# Reading a minibinder interface, mutation by mutation

The starting design is a 63-residue minibinder with three helices, set against an N-acetyltransferase domain-containing protein from Actinomycetes. Nothing here was measured: all structures and binding outcomes are computed predictions.

Target: MPQRDQENVAVRRADRPGDLGWVVMAHGETYDQQFGWNTDFEALVARIVADYAARHDPAREAGWIAEADGRRVGCVFLVAGDRPEVAKLRILLVTPRGRGLGLGTRLVGECLAFAREAGYQQVTLWTNDVLVAARRIYQSFGFTLADEAHHHSYGQDLVGQNWTLDLRPGPPR

Starting binder: RRRFTKEEIFAMAMRNLAAIARGERGSEEAMRRYRRALREAERRFSRREMRRLMEELAKIMGL

Folding the sequences together gives this model.
């Protein structure tokens, strides 16, 4: 047995009953504990997840679940953005139990691989300045802060930030 | 003024969720105002307007 006393980890599609409900619960619990983002935040996540479930195009949009020892410990989604060539990465979470296992990086990697396979030329995301761990992962993949107009988009005192990654391949060798 | 405009409701939701996200002092008041704005939006916004509001709120929370 390759991992007798260690966590068995996996990343899979978010396509089983209970996956979407877990996403809502995990966001609610984790960010209440971490930031005090109460049931108002959880309700916002629930609306986003319900919209995804009702509307997503599986050829262009997908979700992933990270597991450790058979438990759900992380998620991410890739959805269509405002333009056909642009995708949006959203709802990235690794719970405290899933941290230290490289799962955030693995989730983003799966998401970007899907985005490339689906033919997108750019991935965008929104984050905020209190989500430091997620931002470090995005930076490690080469995401950069969008131009100053997007940086200031919500009243200059808002915490939201827009980050982008160009997926287009470099010139051929 | 007895009743907020739709634009005021939108701004109330945005401003107060941002305060919650930053963990600012007085977050209980921000929570009450946010919930008030959402209740008003539920009563008065069209489905399209509500979807737009949810997308903008998601940006604030990094969702």

The binder's first helix rests against target loops at Trp37, Tyr154 and Val159. Its second forms salt bridges with the target's Asp40 and Arg47. Its third runs along the target's Leu44 and ends in a tail that reaches Ile91. Each variant is compared with the incumbent, the best design so far, and mutations always refer to the binder.

## 1. Arg22Lys/Lys59Ile

Arg22, in the first helix, pairs with the target's Asp129 and touches Val159; Lys59, in the third, lies against the target's Trp126. Is Arg22Lys/Lys59Ile an improvement? No, it is a predicted step backward. Ile59 keeps the tryptophan contact, while Lys22 moves to the target's Leu158. The lost salt bridge may matter, though neither mutation is isolated.

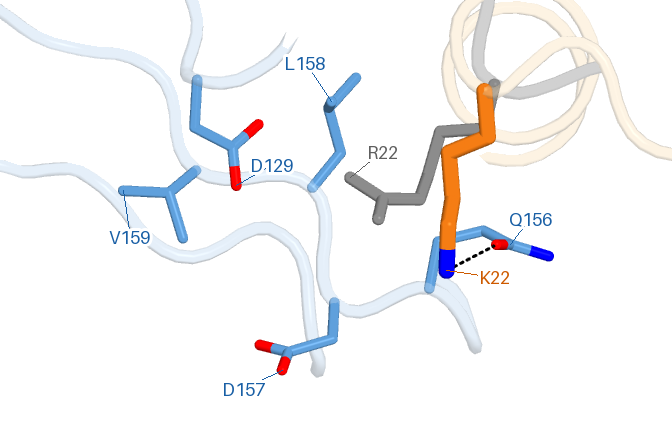
Arg22Lys near Asp129 and Leu158, with the old side chain gray, the new one orange and target residues blue. Throughout, dashed lines are the polar contacts of just the one model drawn; the text follows the consensus of the predictions, so the two can differ.

## 2. Lys59Leu

How does predicted affinity change when leucine alone replaces the lysine on the target's Trp126? It falls steeply, and the binder cannot be placed reliably. Lysine's flexible, charged chain may suit the aromatic ring better than a branched hydrocarbon, though that does not explain why the isoleucine variant keeps its seat.

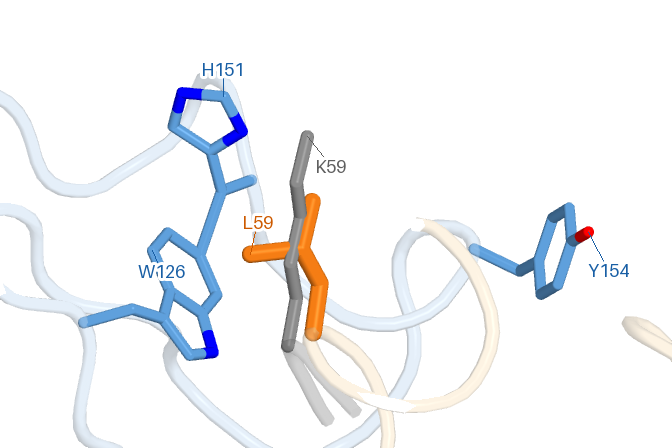
Lys59Leu beside the target's Trp126, His151 and Tyr154.

## 3. Lys59Ser/Met61Asn

Near Lys59 and its tryptophan partner, the binder's Met61 nestles against the target's Trp37, Phe41 and Leu44. Does Lys59Ser/Met61Asn compromise recognition? Yes, severely in the prediction, leaving no dependable binding geometry. Both replacements are short and polar, so either could be giving up nonpolar contact.

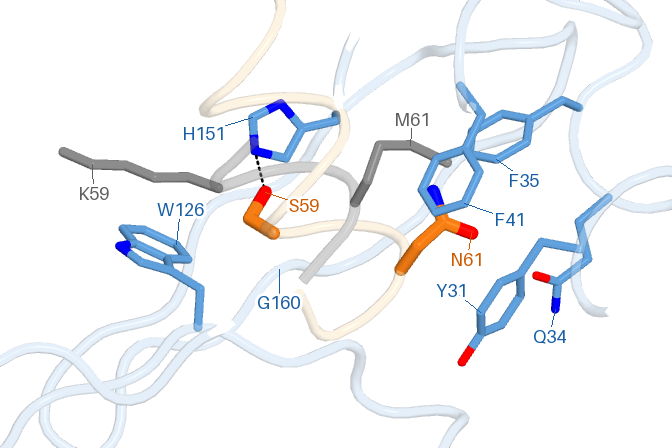
Lys59Ser/Met61Asn with target residues including Phe41 and Trp126.

## 4. Leu17Met

Leu17, in the first helix, only grazes the target's Leu44. Does methionine confer improved recognition? Yes, predicted recognition improves, and this variant becomes the incumbent. Met17 settles against the target's Phe41 and Leu44, although the binder's Arg22 slips off Val159. The longer, unbranched chain probably reaches the hydrophobic patch more easily.

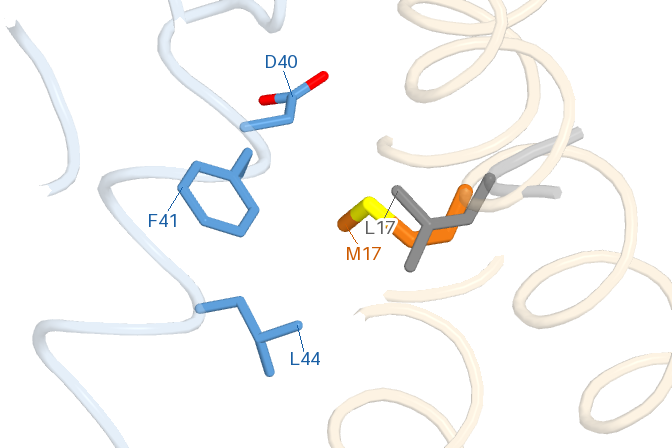
Leu17Met beside the target's Asp40, Phe41 and Leu44.

## 5. Ala18Val

Next door, Ala18 brushes the target's Gln156 and Leu158. Does Ala18Val beat the incumbent? No, it is a large predicted step backward, with no trustworthy placement. Valine may crowd the target loop, and it also favors helices less than alanine does.

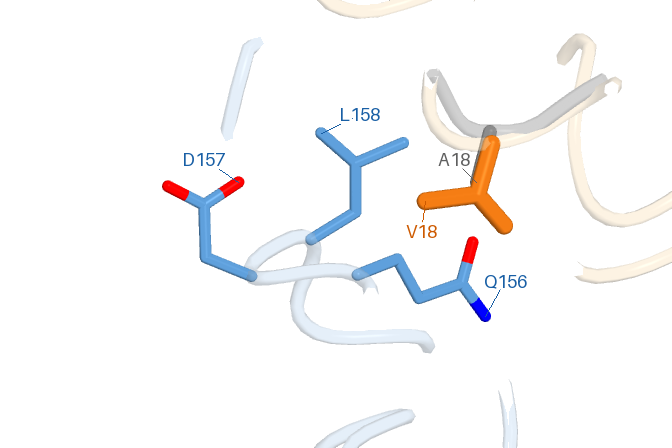
Ala18Val laid onto the earlier pose, near the target's Gln156 and Leu158.

## 6. Met61Ser

In the incumbent, Met61 touches the target's Trp37 and Phe41. What does serine do to predicted affinity? It lowers it sharply. Ser61 makes a backbone hydrogen bond to the target's Asn128, but the binder's Ile60 loses its own. The binder's Arg22 regains Val159, while its Ala11 leaves Tyr154. Serine, like asparagine earlier, seems a poor way to cover aromatic rings.

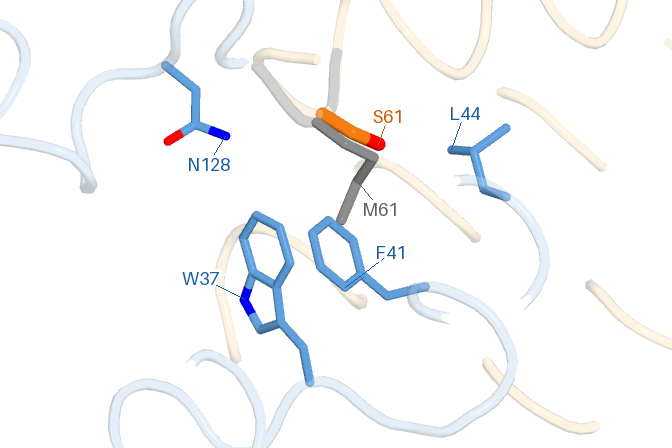
Met61Ser near the target's Trp37, Phe41 and Asn128.

## 7. Leu63Asn

The terminal Leu63 sits among the target's Phe41, Leu44, Val45, Ile48 and Ile91, with backbone hydrogen bonds to Arg90 and Ile91. Does asparagine compromise recognition? Yes, predicted recognition suffers badly, and the binder's position becomes uncertain. Burying an amide in this greasy pocket is likely costly.

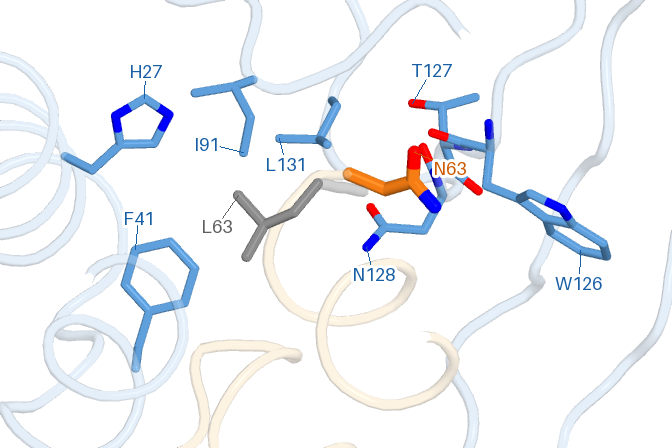
Leu63Asn laid onto the earlier pose, near the target's Phe41 and Ile91.

## 8. Ile60Gln

Ile60, late in the third helix, touches the target's His151 and makes a backbone hydrogen bond to Asn128. Does glutamine improve recognition? Yes, in the prediction, and Ile60Gln joins Leu17Met in the incumbent. Gln60 keeps the hydrogen bond and leans on the target's Leu158 instead. A slender chain with a polar tip plausibly suits this loop's exposed backbone.

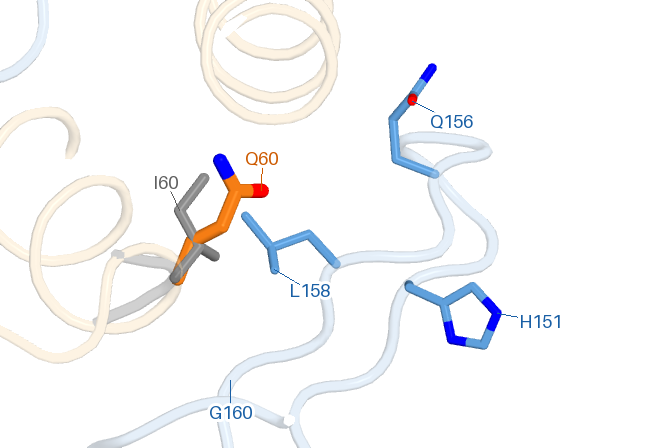
Ile60Gln among the target's His151, Gln156, Leu158 and Gly160.

## 9. Met50Ile

Met50, in the third helix, has only slight contact with the target's Arg47. Is isoleucine an improvement? No, it is predicted to be far worse. The binder adopts a different pose, with Ile50 on the target's Trp37. Branching might disturb the binder's own helices, but the contacts do not explain the move.

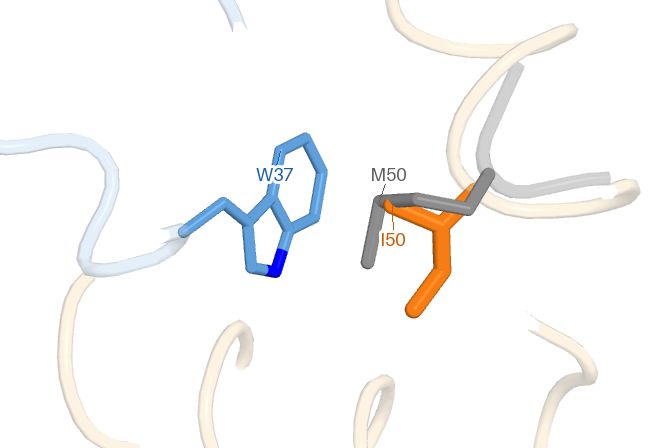
Met50Ile near the target's Trp37, with the old binder laid onto the new pose.

## 10. Ala18Val

With Gln60 in place, Ala18 rests against the target's Gln156. How does predicted affinity respond to valine in this setting? It drops steeply again, without a credible pose. The space beside the loop apparently remains tight.

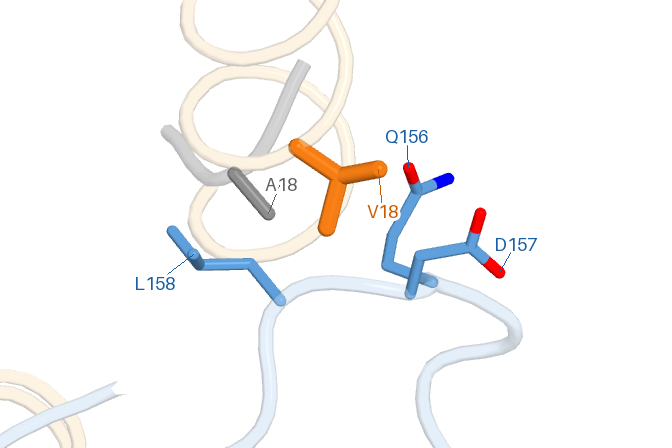
Ala18Val laid onto the earlier pose, beside the target's Gln156, Asp157 and Leu158.

## 11. Ala18Leu

Leucine is larger than valine but more comfortable in a helix. Does putting it in place of Ala18, against the target's Gln156, compromise recognition? Yes, heavily in the prediction, and no reliable pose emerges. Bulk is thus a likelier shared cause than helix preference.

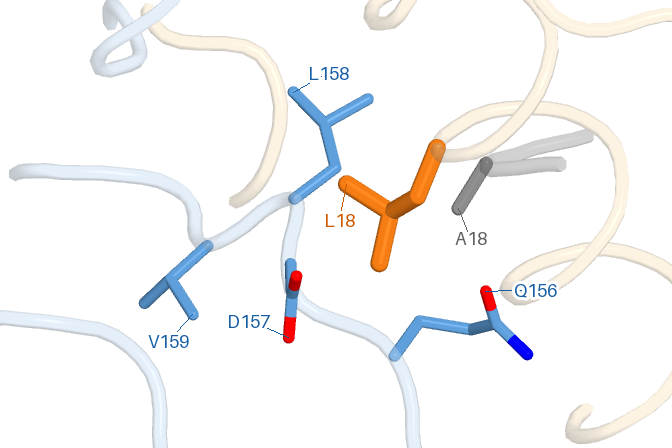
Ala18Leu laid onto the earlier pose, beside the target loop from Gln156 to Val159.

## 12. Met54Phe

Met54, in the third helix, lies along the target's Arg47. Does phenylalanine confer better recognition? No, predicted recognition worsens. Phe54 touches Leu44 as well as Arg47, and the binder's Met31 and Glu56 gain contacts with the target's Asn38 and Tyr154, respectively. These gains do not explain the decline; perhaps the rigid ring fits less comfortably.

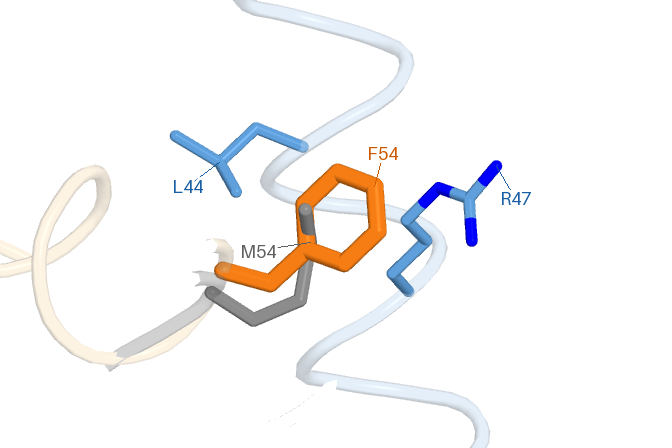
Met54Phe against the target's Leu44 and Arg47.

## 13. Met17Leu

Met17 now touches the target's Asp40 and Phe41. Is returning to leucine an improvement? No, it is a major predicted setback, and the binder has no assured placement. That again favors methionine's reach. Since leucine supports a pose in the starting design, its cost seems to depend on the rest of the sequence, here Gln60.

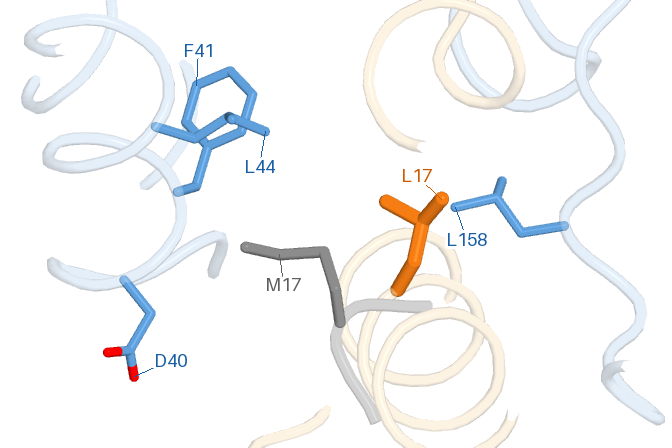
Met17Leu laid onto the earlier pose, near the target's Asp40, Phe41 and Leu44.

## 14. Tyr34Trp

Tyr34, in the second helix, rests on the target's Asp40. What happens to predicted affinity with tryptophan? It falls a long way. Trp34 still touches Asp40, and the binder's Met17 regains the target's Leu44, so the contacts offer no clear explanation. The larger ring may simply fit poorly.

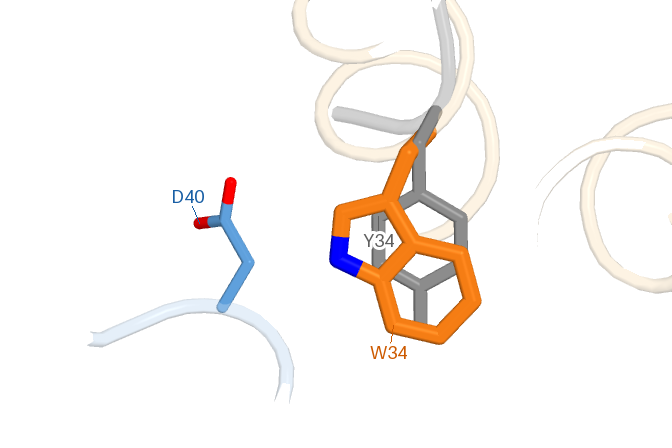
Tyr34Trp beside the target's Asp40.

## 15. Ala58Asp

Ala58, in the third helix, skims the target's Leu44, Ile48 and Arg90. Does aspartate compromise recognition? Yes, predicted recognition deteriorates greatly, with no convincing pose. Despite the nearby arginine, pushing a charge against hydrophobic side chains is probably expensive.

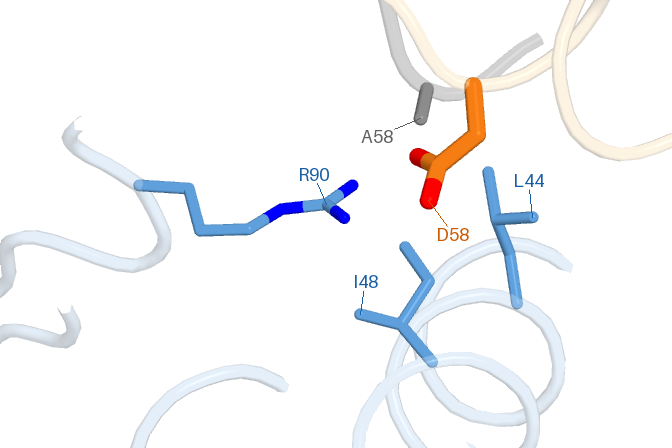
Ala58Asp laid onto the earlier pose, near the target's Leu44, Ile48 and Arg90.

## 16. Ala11Ser/Met31Trp

Ala11, in the first helix, touches the target's Tyr154; Met31, in the second, just reaches the target's Asn38 and Asp40. Does Ala11Ser/Met31Trp improve recognition? Yes, predicted recognition improves, and both mutations are carried forward. Ser11 stays on Tyr154, and Trp31 spreads across the target's Trp37, Asn38, Asp40 and Phe41, while the binder's Arg35 loses a hydrogen bond to Thr39. The broad ring is a plausible contributor, but neither mutation is tested alone.

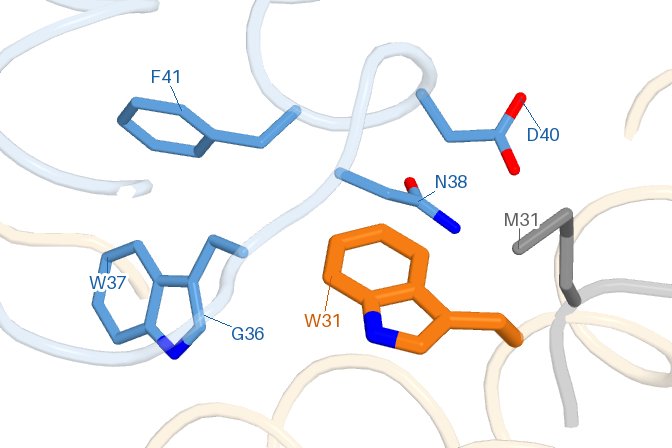
Met31Trp against the target's Trp37, Asn38, Asp40 and Phe41.

## 17. Arg35Ala/Gln60Met

Arg35, in the second helix, pairs with the target's Asp40. Gln60 keeps its Asn128 and Leu158 contacts and now also hydrogen-bonds to the target backbone at Val159 and Gly160. Does Arg35Ala/Gln60Met surpass the incumbent? No, it is predicted to fall far behind and cannot be seated with confidence. Both mutations remove polar groups that have partners, so either could be responsible.

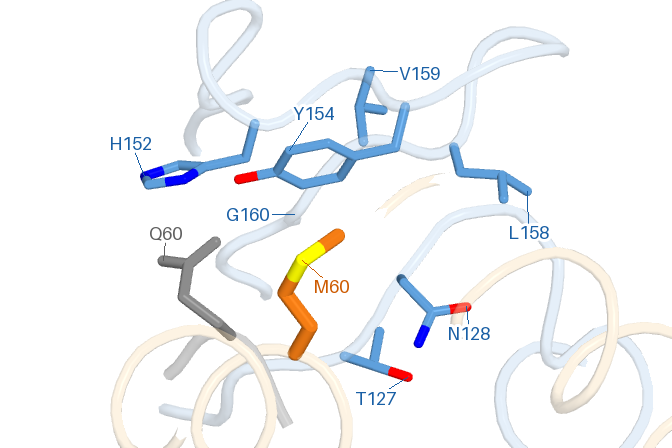
Gln60Met near the target's Asn128, Leu158, Val159 and Gly160.

## 18. Ser11Glu

Ser11 sits against the target's Tyr154. How does glutamate change predicted affinity? It holds about steady, and the incumbent keeps serine. Glu11 retains the tyrosine contact, suggesting room for a longer, charged side chain.

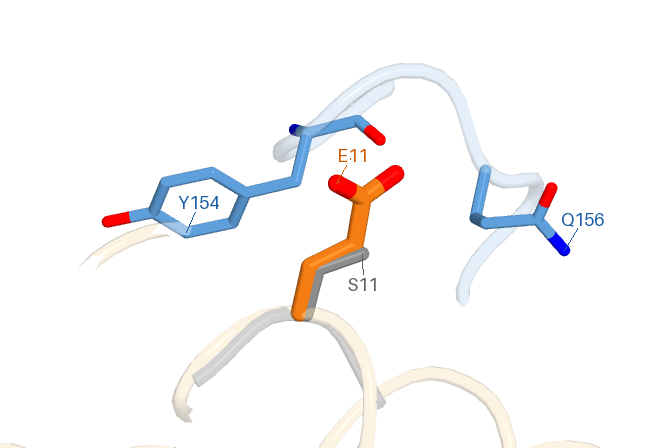
Ser11Glu beside the target's Tyr154 and Gln156.

## 19. Arg15Gln/Ala21Glu

In the first helix, Arg15 lies on the target's Gln156, while Ala21 lightly contacts the target's Trp37, Asn128, Val130 and Val159. Does Arg15Gln/Ala21Glu compromise recognition? Yes, the predicted loss is large. Gln15 touches Tyr154 and Gln156 and hydrogen-bonds to the Tyr154 backbone; Glu21 meets Trp37 and hydrogen-bonds to Asn128. However, the binder's Gln60 loses its bonds to Val159 and Gly160. That trade may be unfavorable, though neither mutation can be singled out.

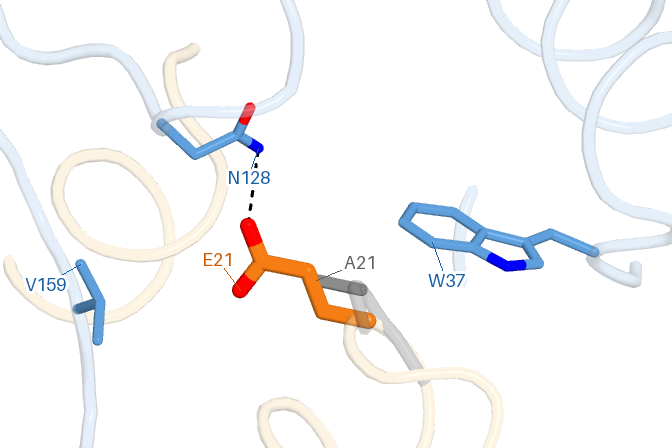
Ala21Glu near the target's Trp37, Asn128 and Val159.

## What does this target want?

The best design carries Ala11Ser/Leu17Met/Met31Trp/Ile60Gln. It is predicted to bind far better than the starting design, with a confidently modelled interface.

Final binder: RRRFTKEEIFSMAMRNMAAIARGERGSEEAWRRYRRALREAERRFSRREMRRLMEELAKQMGL

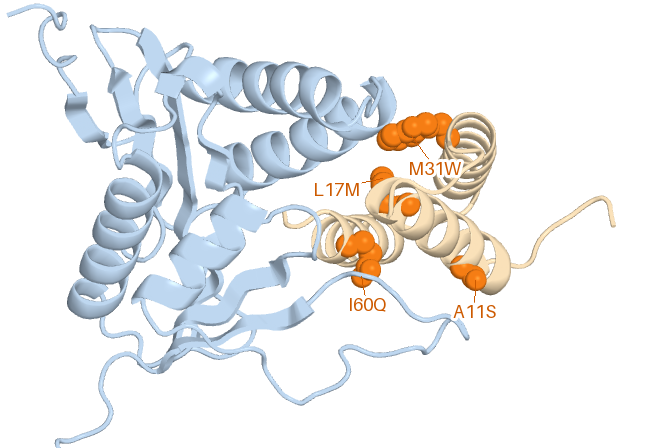
The final complex, with the target pale blue, the binder pale orange and the changed side chains as orange spheres.

The predictions favor hydrophobic cover for the target's Trp37, Phe41 and Leu44, supplied by the binder's Leu57, Met61 and Trp31, with Leu63 filling the pocket toward Ile91. They prefer methionine at binder position 17, although it makes no prominent contact in the final model.

Around that core, the favored binder places Gln60 against the target backbone at Val159 and Gly160, Lys59 on Trp126, Tyr34 on Asp40 and Met54 on Arg47. Its Arg35 pairs with the target's Asp40, Glu42 with Arg47, and Glu55 with Lys88 and Arg90, though none of these salt bridges is tested alone.

Binder position 11 accepts serine or glutamate. The predictions argue against bulk at 18, larger rings at 34 and 54, isoleucine at 50, leucine at 59, charge at 58, and short polar side chains at 61 and 63. Added contacts alone do not guarantee better predicted binding.